Researcher: The target is the anti-sigma factor antagonist from Couchioplanes caeruleus.

Target sequence: MTDTEPWAGPSAPPPPASVTVVGTTDALTIAVAGELDAANRVAVHDALHDAIAARSPRHVVIDLAGLSFCDTAGIRVLAGILRQLTVDGTTCHVRKPQPHVARLLRLIPTDAVVVP

Starting antibody Fv, numbered sequentially along each chain: VH: EVQLQESGPSLVKPSQTLSLTCSVTGDSITSGAWSWIRKFPGNKLEYMGYIIFGGFTDYHPSLKSRISITRDTSKNQHYLQLSSVTTEDTATYYCANMSKNYWGEGTLVTVSA VL: DIVLTQSPATLSVTPGDSVSLSCRASQSVSYRLHWYQQKSHESPRLLIKYASQSASGIPSRFSGSGSGTDFTLSINSVETEDFGMYFCQQTRYFPYTFGGGTKLEIK

Predicted starting complex, target first:
Amino acid sequence: MTDTEPWAGPSAPPPPASVTVVGTTDALTIAVAGELDAANRVAVHDALHDAIAARSPRHVVIDLAGLSFCDTAGIRVLAGILRQLTVDGTTCHVRKPQPHVARLLRLIPTDAVVVP
Amino acid sequence: EVQLQESGPSLVKPSQTLSLTCSVTGDSITSGAWSWIRKFPGNKLEYMGYIIFGGFTDYHPSLKSRISITRDTSKNQHYLQLSSVTTEDTATYYCANMSKNYWGEGTLVTVSA
Amino acid sequence: DIVLTQSPATLSVTPGDSVSLSCRASQSVSYRLHWYQQKSHESPRLLIKYASQSASGIPSRFSGSGSGTDFTLSINSVETEDFGMYFCQQTRYFPYTFGGGTKLEIK
């Protein structure tokens, strides 16, 4: 009961994607895993944004090795985060995108370095 | 040394389009975010919007119908256009890259009949 | 829009005094709160970024603290060059917004 969150009804489904802080030593490393789409895009955006805001990092690594699915709604989330990092003057590496995600990333104007 | 310099008219009539140029030397406008900020009489500051490489822009919602921020990378310049101005648009206009703490000197634009 | 309320509006001090300037946000902005100084006829100058990080070349007498909704800029032993306007700015939510400013003036 107390661990259910309202989404559109009395209990929330498990999120199909996760955002995890996996390193803070020299740079903030955040892993995005699962499937990112229109159904979870707001939650994933807010989790990424809040992780970055809470730590005010000089460098961010977004690890996409576990991101198995990303559609156009999902790529807009990543675009918004990359845009925010540019506006902040925070350097960013995006690493290990699967080939279909890498093709979508090429459509985003960003100065983030994409690393296989 | 990086320098930003605003240029454009200091007097604009109501209903006209305000056009300002930011000339940047010492750094390239092809990286980072380049923005316009204005300061009203009474010391109120407003972040108007920005442009990043690739030409992507984002604008203050209250200005979105009247504002355009553009650039010419070959001239290392970015531009503000604000259409349909009123006396409420009287302000000192700054161009900036705020994350690098680059600011122009500011230019006062008065909107008056 | 996030409203930033700065207090006091005016602070009159003698050089050598230590002062604190307040900025309160209408909702949490995490650590995305920055402090600027603007003297008459000058452009804004970044003092503190991300609530507490000193900008390059800023004297150590300037320091910042806070997170969420309540932030403070402290100036230890005010110098005559410090008089002017001080603005806070949030960059958590677009549009980015500024506080109304605190005027630091000589007594």

Modeller: All structures and binding outcomes here come from computational prediction, and none is measured.

Researcher: With H: and L: marking the heavy and light chains, and target residues unprefixed, what happens with L:Arg92 to Glu and L:Tyr96 to His?

Modeller: Predicted affinity is much lower. In CDR-L3, L:Arg92 lies against His49 and forms a salt bridge with Asp50, while L:Tyr96 hydrogen-bonds to Gln84 and covers Val87. The mutant has no reliable pose. Glutamate could repel Asp50 and histidine may cover Val87 poorly, but the effects cannot be separated.

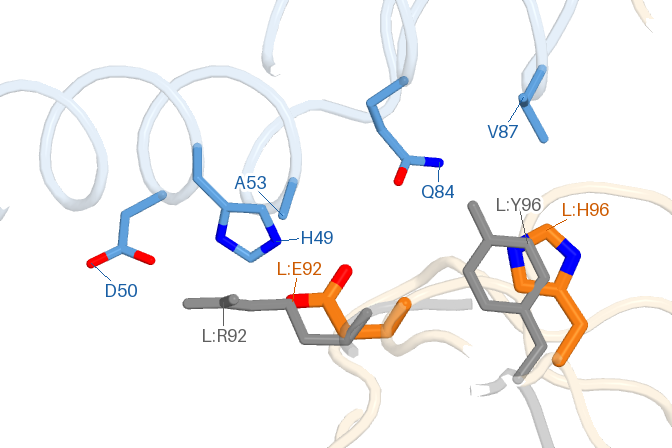
L:Arg92 to Glu and L:Tyr96 to His near His49, Asp50, Gln84 and Val87, with old side chains gray, new ones orange and target residues blue. The close-ups each come from a single predicted structure, whose polar contacts are dashed; the discussion ignores those that don't recur across predictions.

Researcher: What about H:Gly32 to His with H:Ala33 to Ser, in CDR-H1?

Modeller: This mutant is predicted to bind far more weakly, and its placement is uncertain. H:Gly32 grazes Thr86 and Asp111, and H:Ala33 rests on Val87. Histidine may crowd the site, or serine's hydroxyl may suit the nonpolar valine poorly.

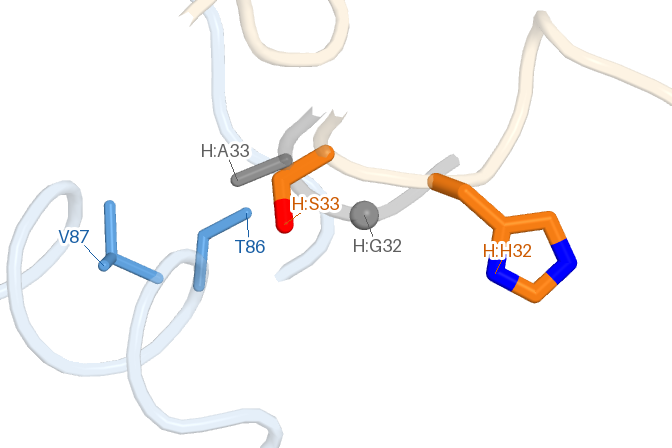
H:Gly32 to His and H:Ala33 to Ser, overlaid on the incumbent's pose near Thr86 and Val87.

Researcher: And H:Phe53 to Pro with L:Thr91 to Ala?

Modeller: The pair is predicted to be neutral, so the incumbent stays. In CDR-H2, H:Phe53 lies along the target loop of Pro109, Thr110 and Asp111, whereas proline meets only Asp111. L:91 brushes Gln84 either way. The aromatic ring seems dispensable.

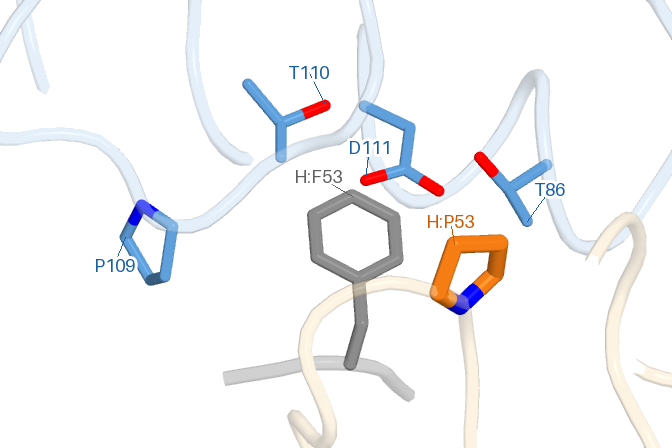
H:Phe53 to Pro beside Pro109, Thr110 and Asp111.

Researcher: How does L:Tyr31 to Met with L:Tyr50 to Pro fare?

Modeller: Predicted affinity is higher, and this becomes the incumbent. In CDR-L1, L:Tyr31 touches Ala54, while the flexible, nonpolar methionine reaches Ala53 too. In CDR-L2, the tyrosine's contact with Ser56 gives way to a hydrogen bond from the backbone of L:Pro50. Either gain could outweigh the accompanying loss of contact between H:Phe53 and Asp111.

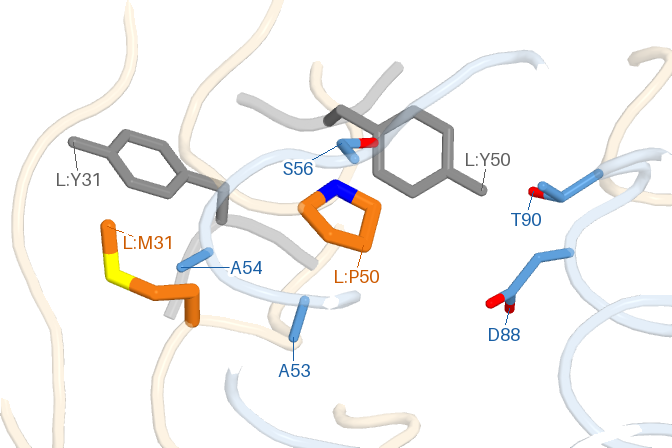
L:Tyr31 to Met and L:Tyr50 to Pro near Ala53, Ala54 and Ser56.

Researcher: What does H:Ser99 to Gln do?

Modeller: It is predicted to weaken binding sharply. This CDR-H3 serine sits against Asp88, at the end of a target helix, and the mutant has no well-defined pose. Glutamine is also polar, so its extra length is the likelier problem.

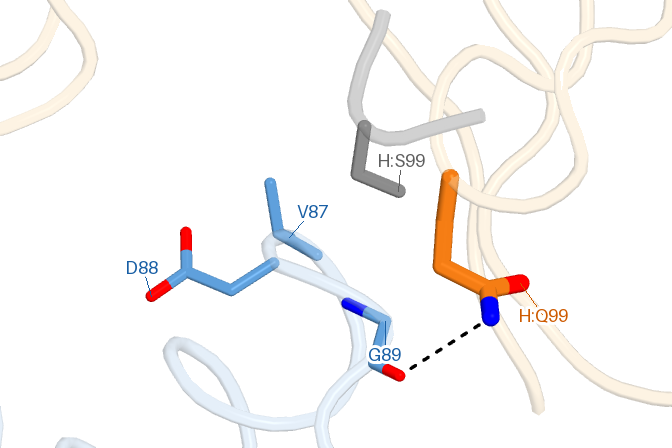
H:Ser99 to Gln beside Val87, Asp88 and Gly89.

Researcher: Suppose H:Ala33 to Glu comes with L:Pro50 to Tyr?

Modeller: That is predicted to be strongly deleterious, with no dependable pose. It puts a charge where alanine meets Val87 and may cost the backbone hydrogen bond to Ser56. The starting design accommodates L:Tyr50, so I suspect the glutamate more, though neither change is isolated.

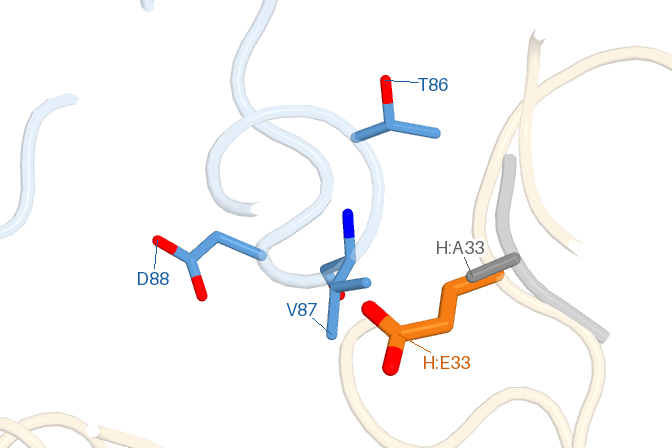
H:Ala33 to Glu, overlaid on the incumbent's pose near Thr86, Val87 and Asp88.

Researcher: What of L:Thr91 to Ser and L:Tyr93 to Asp?

Modeller: The mutant is predicted to bind more tightly and takes over as incumbent. L:Ser91 still skims Gln84 but leaves His49. L:Asp93 just reaches His49, whereas the tyrosine has no lasting target contact. Elsewhere, L:Ser30 settles against Ala53. These modest shifts do not clearly explain the gain.

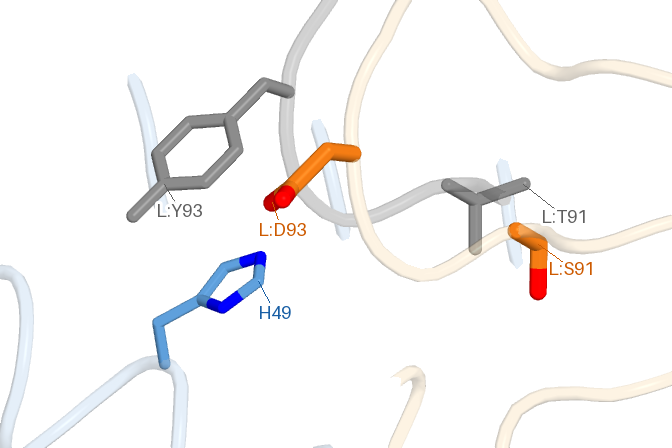
L:Thr91 to Ser and L:Tyr93 to Asp near His49.

Researcher: And H:Tyr50 to Lys with L:Arg92 to Lys?

Modeller: Predicted affinity is far lower, and the complex is unresolved. H:Tyr50 covers Val87, while L:Arg92 now hydrogen-bonds to His49, partly through the backbone, and pairs with Asp50. Lysine keeps the charge at L:92 but has different hydrogen-bonding geometry. At H:50 it puts a charge by a nonpolar residue. Either could be costly.

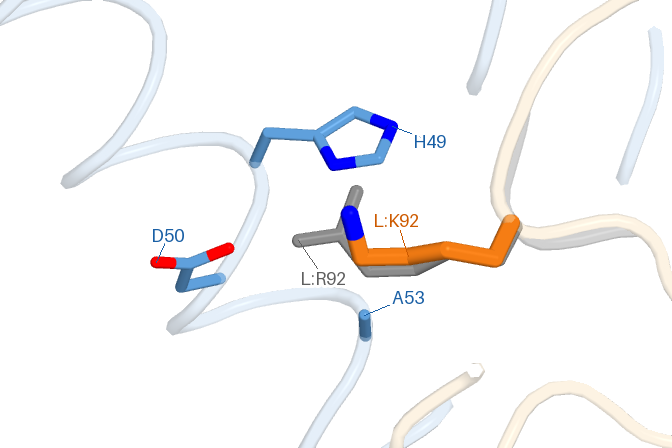
L:Arg92 to Lys, overlaid on the incumbent's pose near His49, Asp50 and Ala53.

Researcher: How about H:Ser99 to Leu with L:Met31 to Gln?

Modeller: Together they are predicted to weaken binding greatly, leaving no trustworthy pose. L:Met31 now only skims Ala53, Ala54 and Ser56, while H:Ser99 sits against Asp88. Leucine, like glutamine at H:99, may be too large, though the light-chain change could contribute.

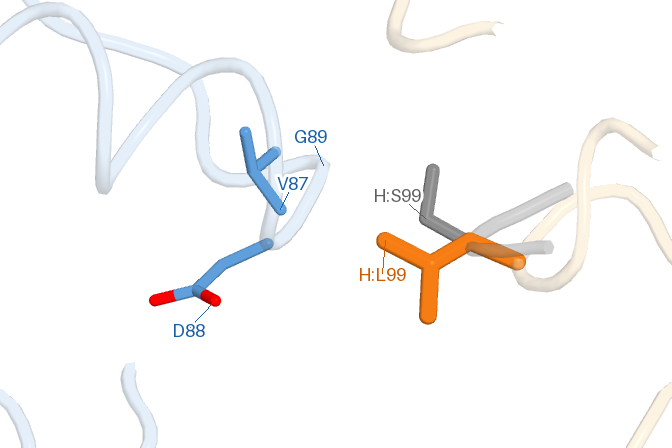
H:Ser99 to Leu beside Val87, Asp88 and Gly89.

Researcher: What follows from H:Gly32 to Tyr and L:Lys49 to Asp?

Modeller: The mutant is predicted to bind much more weakly and cannot be placed with confidence. The backbone of H:Gly32 hydrogen-bonds to Asp111, a close approach that a ring could obstruct. L:Lys49 is a framework residue with no persistent target contact, but reversing its charge could matter indirectly.

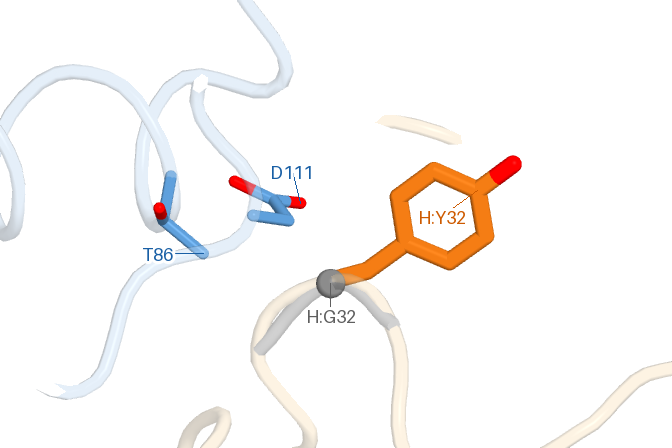
H:Gly32 to Tyr near Thr86 and Asp111.

Researcher: And H:Phe53 to Glu alone?

Modeller: Predicted affinity is much lower. The phenylalanine rests on Thr110, whereas glutamate brings a negative charge close to Asp111. Repulsion is the likely cause, since the mutant with uncharged proline here is tolerated.

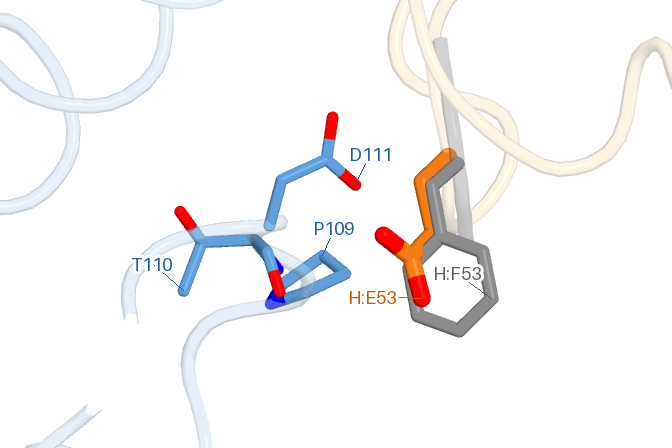
H:Phe53 to Glu beside Pro109, Thr110 and Asp111.

Researcher: What about L:Met31 to Phe?

Modeller: It is predicted to be neutral, so methionine stays. The ring sits more firmly on Ala53 and Ala54, and new hydrogen bonds link L:Arg32 to His49 and L:Gln53 to the backbone of Arg55. However, L:Ser30 leaves Ala53, and L:Arg92 loses its backbone bond to His49 and trades Asp50 for Asp46. Gains and losses appear to cancel.

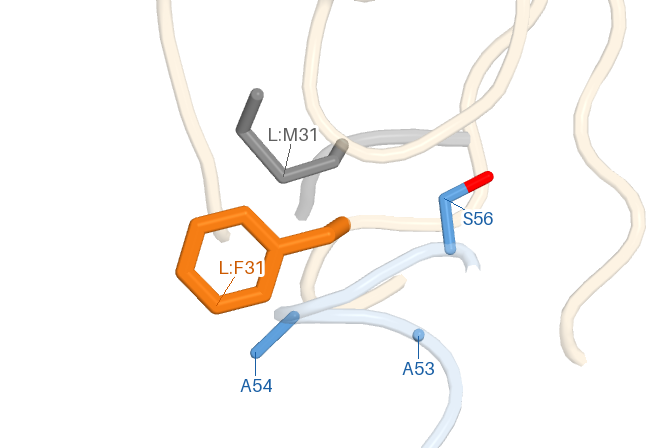
L:Met31 to Phe near Ala53, Ala54 and Ser56.

Researcher: How do H:Ser99 to Ala and L:Arg92 to Tyr turn out?

Modeller: The pair is predicted to be beneficial and gives a new incumbent. H:Ala99 only lightly meets Val87, Asp88 and Gly89. L:Tyr92 keeps the backbone hydrogen bond to His49, lies across His49 and Ala53, and hydrogen-bonds to Asp50 in place of the salt bridge. A positive charge is therefore not required there. The ring's coverage of the helix may help, but so may the alanine.

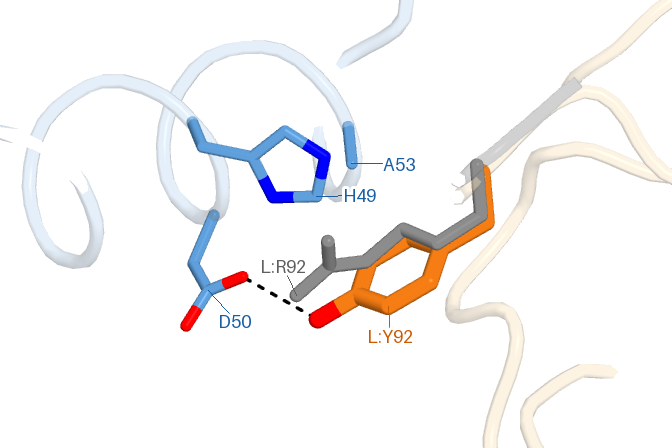
L:Arg92 to Tyr against His49, Asp50 and Ala53.

Researcher: And H:Phe53 to Val?

Modeller: This change is predicted to strengthen binding, so it joins the incumbent. Both side chains touch Pro109 and Thr110, so the contacts do not explain the difference. A compact, branched side chain may simply fit this loop more easily.

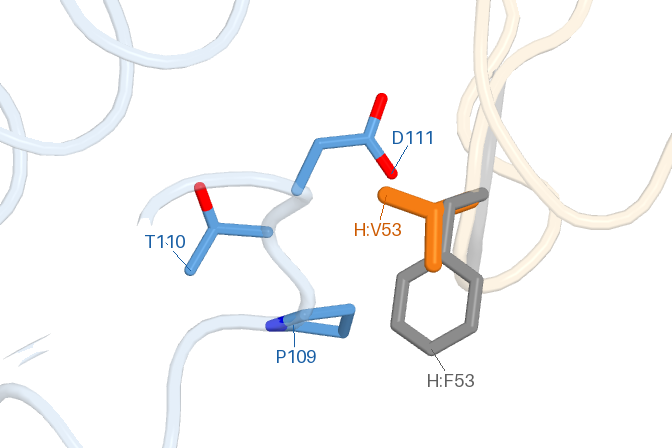
H:Phe53 to Val beside Pro109, Thr110 and Asp111.

Researcher: What happens with H:Ile52 to Glu and H:Ala99 to Val?

Modeller: Predicted affinity is far lower, and no convincing pose emerges. H:Ile52 lies against Arg83 and Thr86. Glutamate might pair with the arginine but gives up nonpolar packing, and valine adds bulk where alanine just meets Val87, Asp88 and Gly89. Either may be responsible.

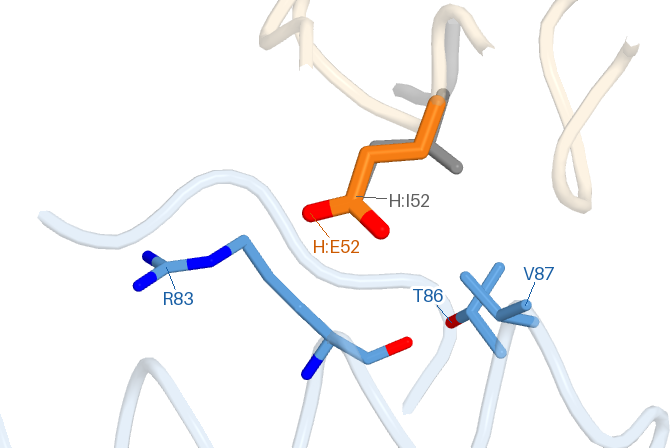
H:Ile52 to Glu, overlaid on the incumbent's pose near Arg83, Thr86 and Val87.

Researcher: And H:Ala33 to Lys?

Modeller: On its own it is predicted to be highly deleterious, with the pose left uncertain. The alanine's methyl group meets Val87, and a long, charged side chain probably cannot fit there. Together with the serine and glutamate mutants, this suggests a small, nonpolar site.

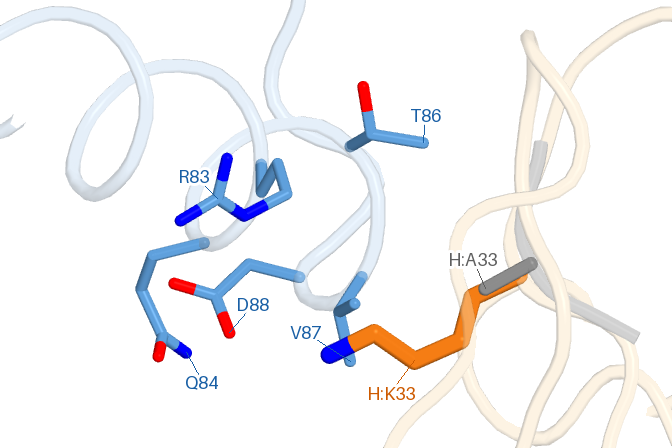
H:Ala33 to Lys, overlaid on the incumbent's pose near Thr86, Val87 and Asp88.

Researcher: Which design is best overall?

Modeller: The one with H:Val53, H:Ala99, L:Met31, L:Pro50, L:Ser91, L:Tyr92 and L:Asp93. It is predicted to bind far more tightly than the start, with a confidently modelled interface.

Final sequence: VH: EVQLQESGPSLVKPSQTLSLTCSVTGDSITSGAWSWIRKFPGNKLEYMGYIIVGGFTDYHPSLKSRISITRDTSKNQHYLQLSSVTTEDTATYYCANMAKNYWGEGTLVTVSA VL: DIVLTQSPATLSVTPGDSVSLSCRASQSVSMRLHWYQQKSHESPRLLIKPASQSASGIPSRFSGSGSGTDFTLSINSVETEDFGMYFCQQSYDFPYTFGGGTKLEIK

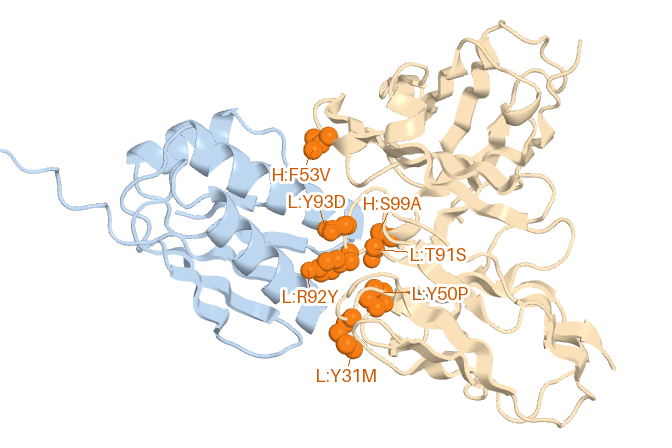
The final complex, with the target pale blue, the binder pale orange and side chains that differ from the start as orange spheres.

Researcher: What does this target want from a binder?

Modeller: The predictions favor nonpolar contact around Val87, supplied by a small H:Ala33 and the rings of H:Tyr50 and L:Tyr96. Along the same helix, H:Ile52 and H:Phe56 meet Arg83, and L:Arg32 forms a salt bridge with Asp88, although these residues are never varied alone.

On the other helix, the favored design has L:Tyr92 combining packing with hydrogen bonds to His49 and Asp50, and L:Ser30 and L:Met31 against Ala53 and Ala54. Phenylalanine does about as well at L:31. At the Pro109 to Asp111 loop, the predictions favor compact, uncharged H:Val53, with the backbone of H:Gly32 reaching Asp111.

They argue against an acidic residue at H:53, a long or charged one at H:33, and anything larger than alanine or serine at H:99. Bulk at H:32 and charge at H:50 or H:52 also look unfavorable, though that evidence comes only from paired changes.